Designing a minibinder for YlqD

The target is the bacterial protein YlqD.

Target sequence: MILCKKRERDIGLSLFLHPKRGASLKIIKKVPVKVVLTEKEREAQIKKWETRESDLEREVEQFHFERKKMEKKHGSLPSNIDDRLNKEIRKRKAEIEGIHYHMEQIQLLPEFYELTIDEVESVVEVLEGMKWQTVKEREIVIEDGHVKRVRDE

Starting binder sequence: SDEVEELEEELEELEEPEDEFRELLRSHLRKMKKIKKSPKFDDDDYREVQKMIDNFFGISGKRSKEYRRVIFKFFKSLVKLLEFFERMKRRR

Structure prediction before any mutation:
């Protein structure tokens, strides 16, 4: 119970309470970062995706410009270059479609839903006897720019 | 129950069978059926619904238009289930 007066000389007890022999391993665990979806946060999330969409639209226009520039300068576009440009354009357009779908999903989520927006890495020490679920359930929840909760269960 | 049957029909109508994705949808459908039959929608059920919502969030951007339609219907059904649970907890 109370660490009695013998604690300083009882090396055996110290080793028993803190077994340095027990296998331990430090792992890197990816921890989700979630944001509480207040109406202010919902608007911020939508604006973030709209900005990304706008950036992608500009990239697509740049590829169209490069295609026209090469065609004008060389008369025609080699098929390998054309295929590459088409691939890059399709990639961006597909991402734009996905962004539209994302924004529709955000609008459907209920207020105060904890939305995963990011992932960070944490060093976690895994000890013998530890509940595995405790390692798996780590998360960081942010509300209005502040850490609301850190789940360490 | 009518939503679950509709989702089953939508899943069967998919023309591009990617076995892993189809099985993922079936797994979620089975979990939805189990949760809807539960007489007590407890915190574990709530967490399971949240996990399913998170799994479907954003995944549609990688799929054909038909798959995106089915995924969105699953997503909407899960959100409705979550909202029902929230209303049950707020009763006075």
């Amino acid at each position: 119970m109370i660490l009695c007066k013998k604690r300083e000389r009882d090396i055996g007890l110290s080793l028993f309470l803190h077994p340095k022999r027990g296998a331990s391993l430090k792992i890197i665990k990816k921890v989700p970062v979630k944001v509480v979806l207040t109406e202010k946060e919902r608007e911020a999330q939508i604006k973030k995706w709209e900005t990304r969409e706008s950036d992608l639209e500009r990239e697509v226009e740049q590829f169209h410009f490069e295609r026209k520039k090469m065609e004008k300068k060389h008369g025609s576009l080699p098929s390998n270059i054309d295929d590459r440009l088409n691939k890059e354009i399709r990639k961006r357009k597909a991402e734009i479609e996905g962004i539209h779908y994302h924004m529709e999903q955000i609008q459907l989520l209920p207020e105060f839903y904890e939305l995963t927006i990011d992932e960070v890495e944490s060093v976690v020490e895994v000890l013998e006897g530890m509940k595995w679920q405790t390692v798996k359930e780590r998360e960081i929840v942010i509300e209005d720019g502040h850490v609301k909760r850190v789940r360490d269960e | 129950s009518d939503e679950v049957e509709e989702l089953e029909e939508e899943l069967e109508e998919l023309e591009e069978p990617e076995d892993e994705f189809r099985e993922l949808l079936r797994s979620h459908l089975r979990k939805m059926k189990k949760i809807k039959k539960s007489p007590k929608f407890d915190d574990d059920d709530y967490r399971e619904v949240q996990k399913m919502i998170d799994n479907f969030f954003g995944i549609s951007g990688k799929r054909s238009k038909e798959y995106r339609r089915v995924i969105f219907k699953f997503f909407k059904s899960l959100v409705k289930l979550l909202e029902f649970f929230e209303r049950m907890k707020r009763r006075r």

All structures and binding outcomes here are computational predictions, and none has been measured.

Round 1. Q: What does D54F+F57L+R68K do to the starting binder? A: It ranks worse, so the start remains the baseline. Phe54 trades the aspartate's hydrogen bond to target Tyr113 for contact with Thr116. Leu57 keeps target Gln105 and Leu115 but loses His102 and Ile106, while Lys68 preserves the salt bridge to target Glu97. The losses at 54 and 57 are plausible causes, though their effects cannot be separated.

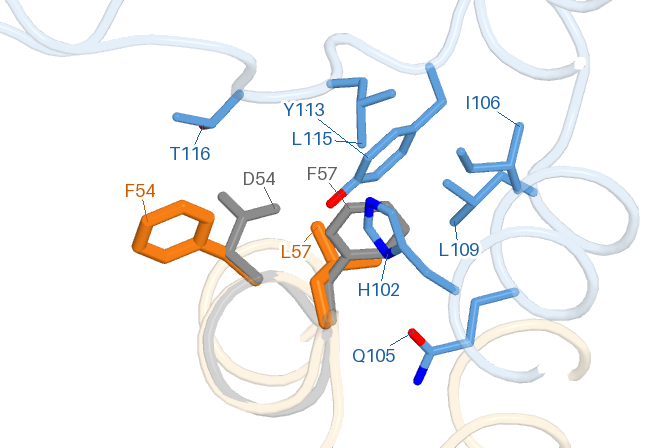
F57L and D54F near target His102, Ile106, Tyr113 and Thr116, with old side chains in gray, new ones in orange and target residues in blue. Dashes in these pictures mark polar contacts in a single prediction; the text follows the consensus of the predictions, so the two can differ.

Round 2. Q: How does F72V fare on its own? A: The design is less likely to bind, by the model. Phe72 lies against Tyr101, Glu104, Gln105 and Leu108 on a target helix, with a backbone hydrogen bond to Tyr101. Valine keeps only the Glu104 contact, probably because it is too short to span this surface.

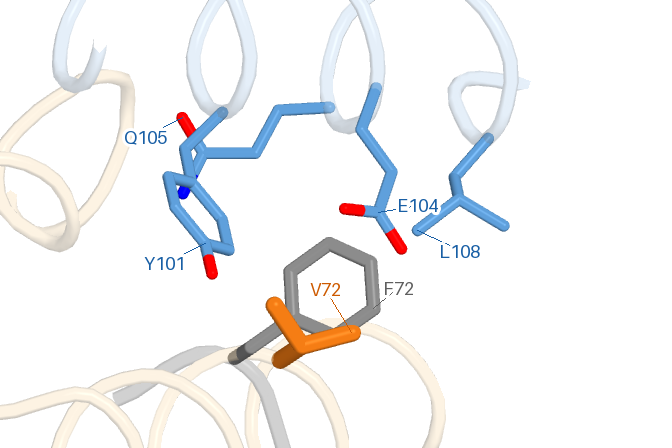
F72V beside target Tyr101, Glu104, Gln105 and Leu108.

Round 3. Q: What happens with F57T+F75Q? A: This pair ranks far worse. Phe57 had fitted among target His102, Gln105, Ile106 and Leu115, and Phe75 against target Gln105, Leu108 and Leu109. The variant cannot be placed reliably, so its contacts are unknown, but polar side chains are likely poor substitutes on these partly greasy patches.

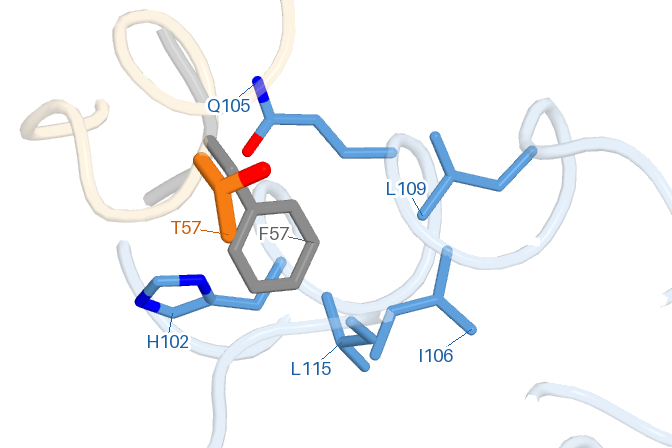
F57T with target His102, Gln105, Ile106 and Leu115.

Round 4. Q: Where does R68Q+F72W+E83D land? A: It is inferior by the score. Neutral Gln68 gives up the salt bridge to target Glu97 and the contact with Tyr101. Trp72 covers the same four target residues as phenylalanine but lacks the backbone hydrogen bond, and Asp83 loses a faint contact with target Leu108 and Pro110. Binder Phe57 also slips off target Ile106, so several losses could contribute.

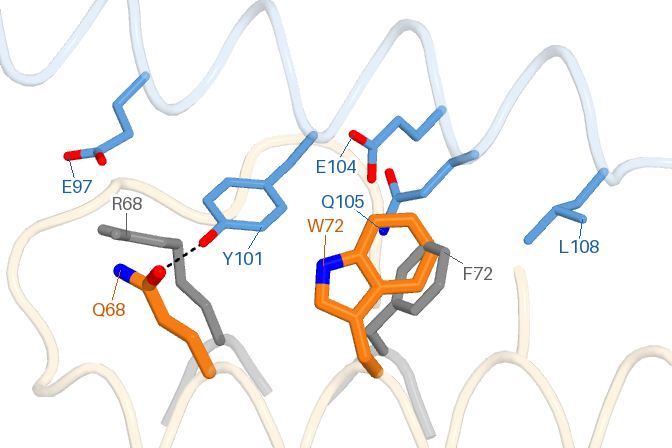
F72W and R68Q alongside target Glu97, Tyr101, Glu104 and Leu108.

Round 5. Q: What comes of F72M+M88E? A: The design ranks better, and both replacements enter the baseline. Met72 lacks the old Leu108 contact and backbone hydrogen bond but still reaches target Tyr101, Glu104 and Gln105, while binder Leu82 gains target Pro110. A long, flexible side chain may suit this helix face. Position 88 has no stable target contact before or after, though a contribution from it cannot be excluded.

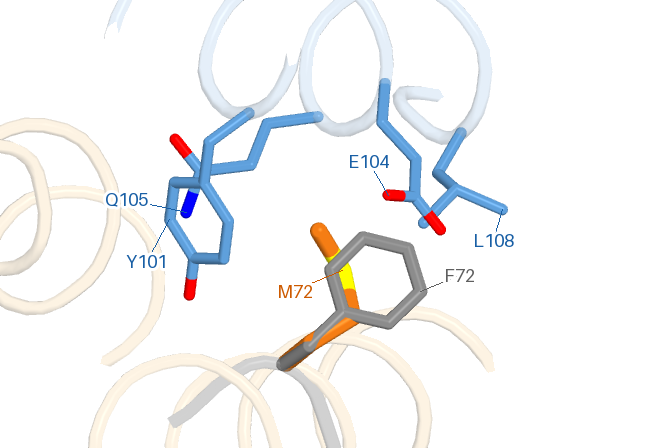
F72M next to target Tyr101, Glu104, Gln105 and Leu108.

Round 6. Q: How does F57V+V79E compare with the new baseline? A: By the model, it is far less likely to bind, and no dependable bound structure emerges. Valine probably cannot fill the space of the Phe57 ring. Glu79 also puts a charge where Val79 had grazed the target's nonpolar Leu108, Leu109 and Pro110.

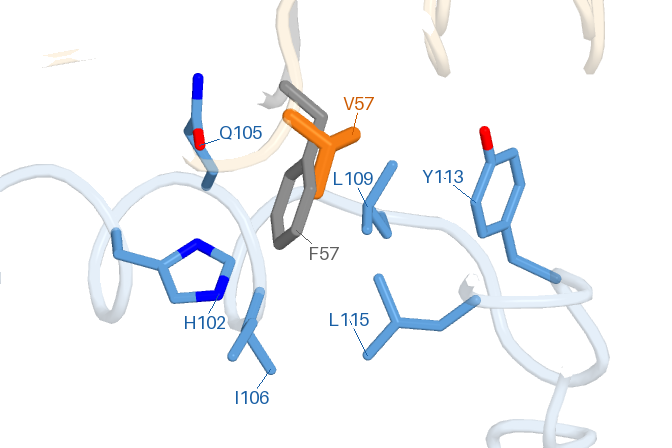
F57V with target His102, Gln105, Ile106 and Leu115.

Round 7. Q: What is the effect of D54L+F57Y+G58T? A: The ranking is about the same, and the baseline stays. Tyr57 retains all of phenylalanine's target partners, suggesting that another aromatic ring fits here. Leu54 loses the hydrogen bond to target Tyr113, and Thr58 loses glycine's marginal contact with target His102.

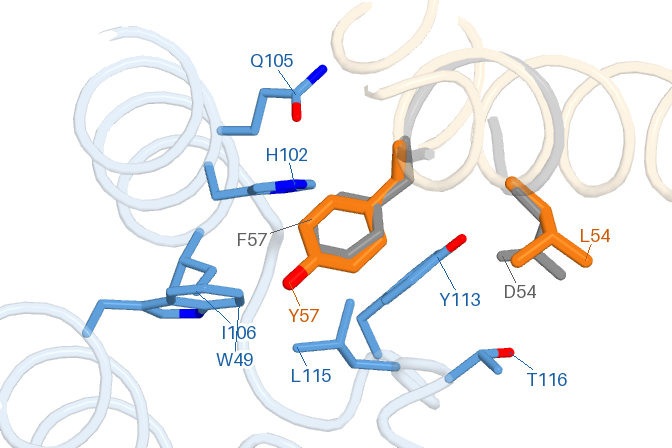
F57Y and D54L near target His102, Ile106, Tyr113 and Leu115.

Round 8. Q: And the single replacement I71M? A: It is superior by the score and joins the baseline. Both isoleucine and methionine rest against target Tyr101, and binder Leu82 loses its contact with target Pro110. Methionine may adapt more easily to the tyrosine ring, but the contacts do not explain the gain.

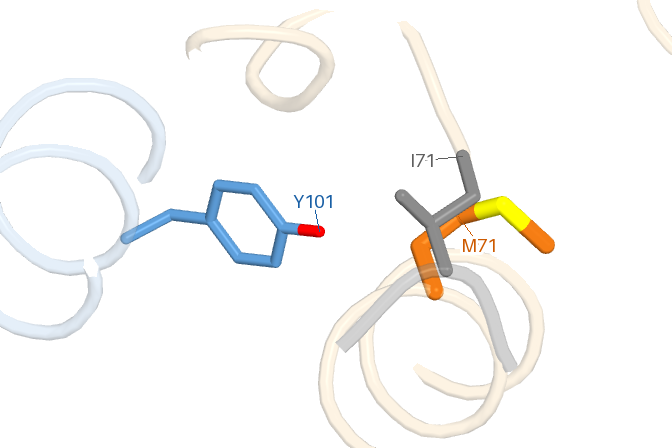
I71M beside target Tyr101.

Round 9. Q: What follows from R47H+F56W+V79K? A: The trio is expected to reduce affinity sharply. His47 loses a slight contact with target Glu153, and Trp56 keeps the backbone hydrogen bond to target Gln105. Lys79 now presses against target Leu108, and a backbone hydrogen bond that this baseline makes between Met72 and target Tyr101 disappears. A charge beside the leucine patch is one suspect, as in round 6, but neither round isolates it.

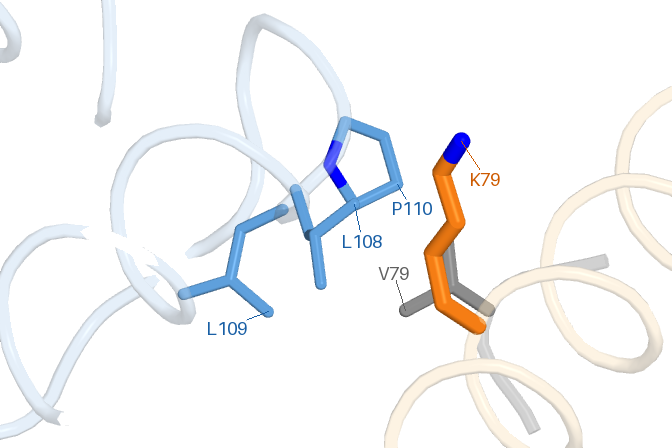
V79K facing target Leu108, Leu109 and Pro110.

Round 10. Q: How does Q50E+L82K turn out? A: It ranks worse. Position 50 still only brushes target Tyr113, and Lys82 leans on that ring as leucine did. The contacts offer no clear explanation, although new charges near an aromatic surface may be unfavorable.

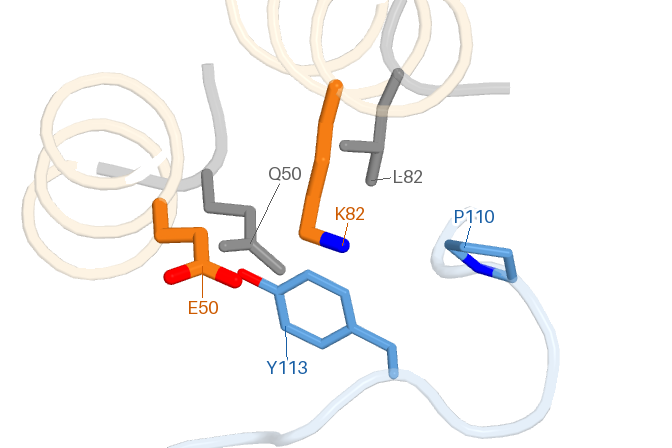
L82K and Q50E around target Pro110 and Tyr113.

Round 11. Q: What does the model make of D54E+F75L? A: Predicted affinity falls steeply. Glu54 loses the hydrogen bond to target Tyr113, and Leu75 holds target Gln105 and Leu108 but misses Leu109. Binder Phe57, Gly58 and Ser60 also lose links to target Ile106, Gln105 and Tyr101, respectively, suggesting that the disturbance spreads across the interface.

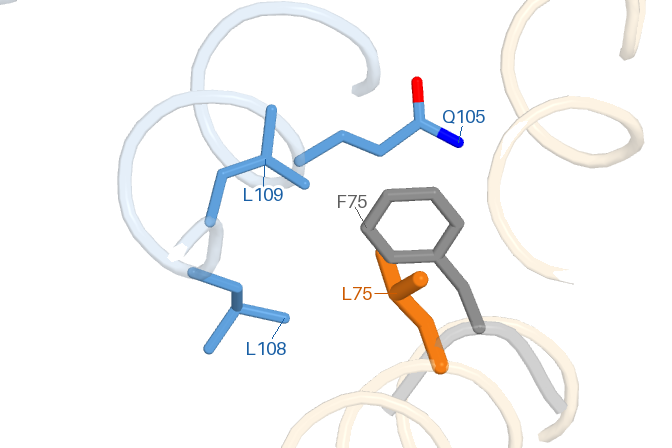
F75L against target Gln105, Leu108 and Leu109.

Round 12. Q: What about G61M, in a binder loop? A: It ranks about level with the baseline and is not kept. Gly61 only skims target Ala94 and Gly98, and methionine finds no lasting partner. Binder Ser60 loses its contact with target Tyr101, so this loop seems to contribute little.

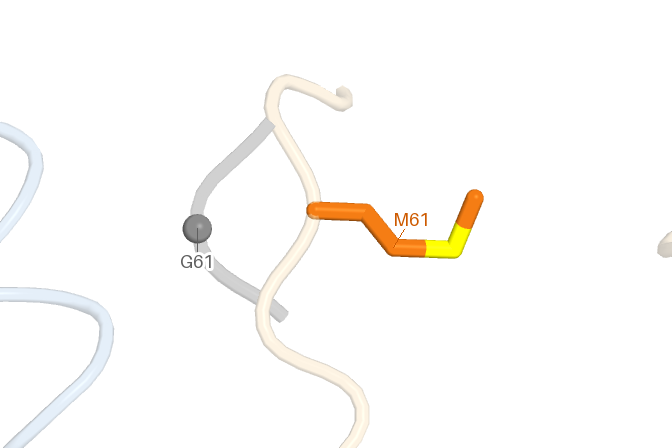
G61M, with the old binder laid onto the new pose and no target residue close enough to draw.

Round 13. Q: How does the design respond to D54N+F56V+G58N? A: It becomes more likely to bind, by the model, and all three replacements carry forward. Where Asp54 hydrogen-bonded only to target Tyr113, Asn54 nestles against and bonds with both Tyr113 and Thr116, and also bonds to the backbone of Glu114 and Thr116. Asn58 reaches the target's Thr116 backbone too, while positions 56 and 58 give up backbone hydrogen bonds to target Gln105. Amides both donate and accept hydrogen bonds, which probably suits this exposed strand.

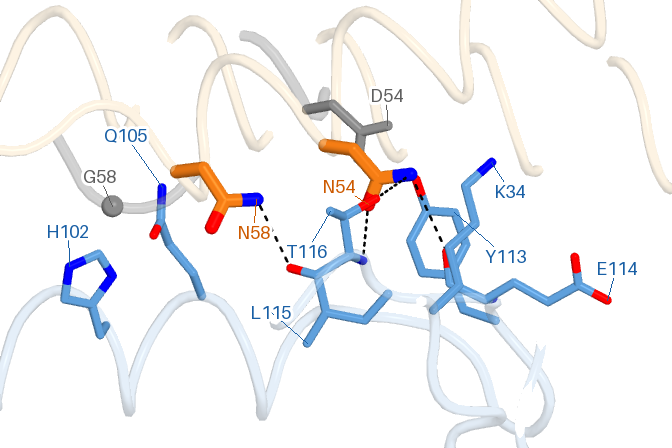
D54N and G58N near target Tyr113, Glu114, Leu115 and Thr116.

Round 14. Q: Where does F57K+N58S leave the design? A: It is far inferior by the score. Lys57 keeps target Gln105 and Leu115 but loses His102 and Ile106, as leucine did in round 1. Ser58 makes no bond to the target's Thr116 backbone, and the unchanged Asn54 loses its own bonds to the strand backbone. The ring and the asparagines may support one another.

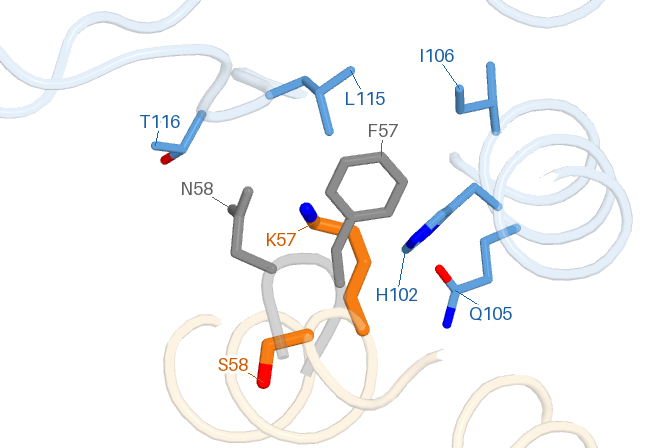
F57K and N58S with target His102, Ile106, Leu115 and Thr116.

Round 15. Q: What is the outcome of K40E+N54D+K62G? A: This combination ranks worse. Asp54 retains only the hydrogen bond to target Tyr113, and Asn58 lets go of the target's Thr116 backbone. Of the two loop lysines, Lys40 had no regular partner and Lys62 only grazed target Lys91. Position 54 is therefore the likeliest cause, since aspartate lacks asparagine's hydrogen-bond donor, though the added negative charge could also matter.

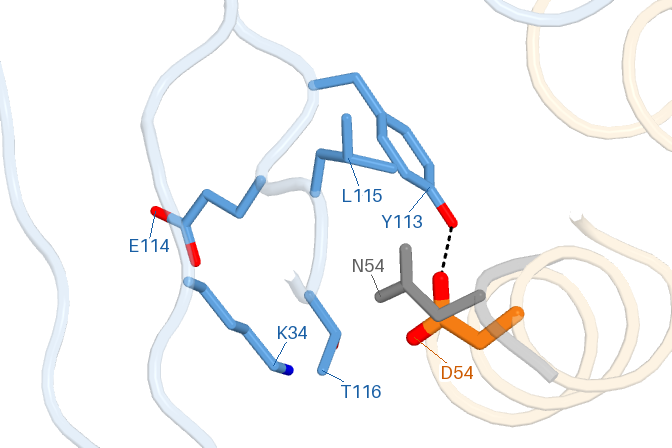
N54D near target Lys34, Tyr113, Glu114 and Thr116.

Round 16. Q: How does I53Y+L82E perform? A: The model finds binding much less likely and gives no trustworthy arrangement of the complex. Ile53 and Leu82 had both rested on target Tyr113, with Leu82 also covering Pro110. Extra bulk at 53, a charge at 82, or both may disrupt this nonpolar cluster.

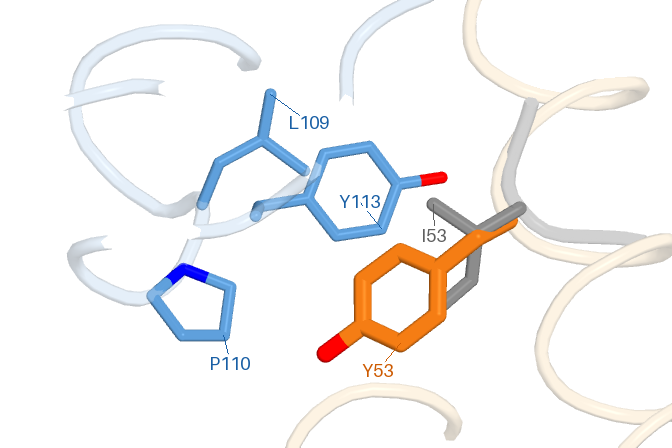
I53Y with target Leu109, Pro110 and Tyr113.

Round 17. Q: What does N54T do alone? A: It is expected to reduce affinity. Thr54 makes only glancing contact with target Tyr113 and Thr116, without asparagine's hydrogen bonds. Binder Asn58 also loses the target's Thr116 backbone, and Phe57 loses target His102. Polarity alone seems insufficient here without the amide's reach and geometry.

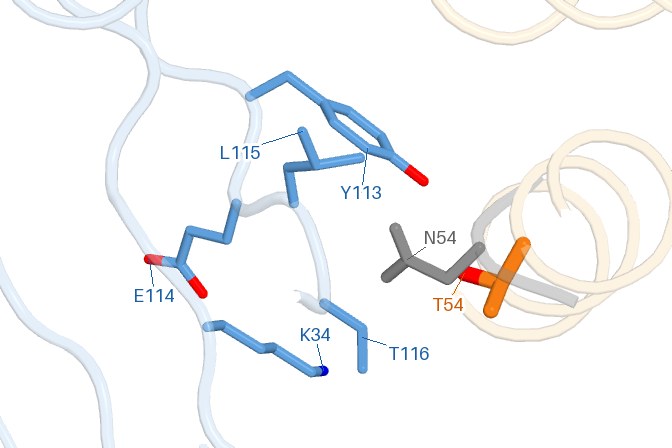
N54T beside target Tyr113, Glu114 and Thr116.

The best design is the one from round 13. It carries D54N+F56V+G58N+I71M+F72M+M88E, ranks far better than the start and has a confidently predicted interface.

Final binder sequence: SDEVEELEEELEELEEPEDEFRELLRSHLRKMKKIKKSPKFDDDDYREVQKMINNVFNISGKRSKEYRRVMMKFFKSLVKLLEFFEREKRRR

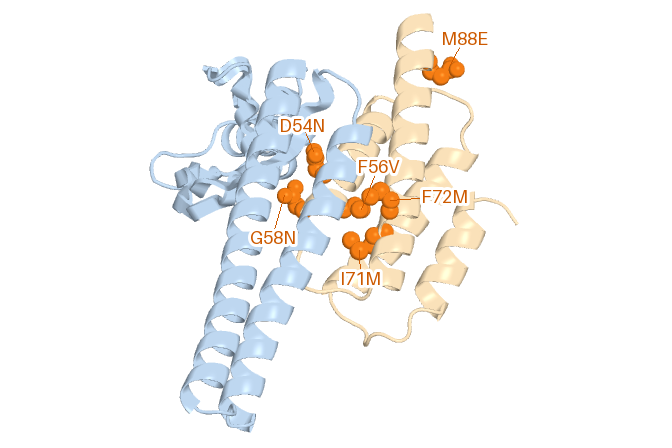
The whole final complex, with the target in pale blue, the binder in pale orange and side chains that differ from the start as orange spheres.

The predictions favor a binder that covers YlqD's helix with mostly nonpolar side chains and offers hydrogen bonds to the neighboring strand. At the center, they favor an aromatic ring at binder position 57, among target His102, Gln105, Ile106 and Leu115, and phenylalanine at 75, over target Gln105, Leu108 and Leu109. Methionines at 71 and 72 suit the surface around target Tyr101, flanked by Arg68 pairing with target Glu97 and Lys76 resting on target Leu108.

Along the strand, the preference is for asparagine at binder position 54, accompanied by Asn58, to engage the target from Tyr113 to Thr116. Nonpolar Ile53 and Leu82 complete the cover of target Tyr113.

The predictions disfavor valine at binder position 72 and threonine at 54, each tested alone. They also argue against nonaromatic residues at 57 or 75 and charges at 79 or 82, although that evidence comes from replacements made in combination.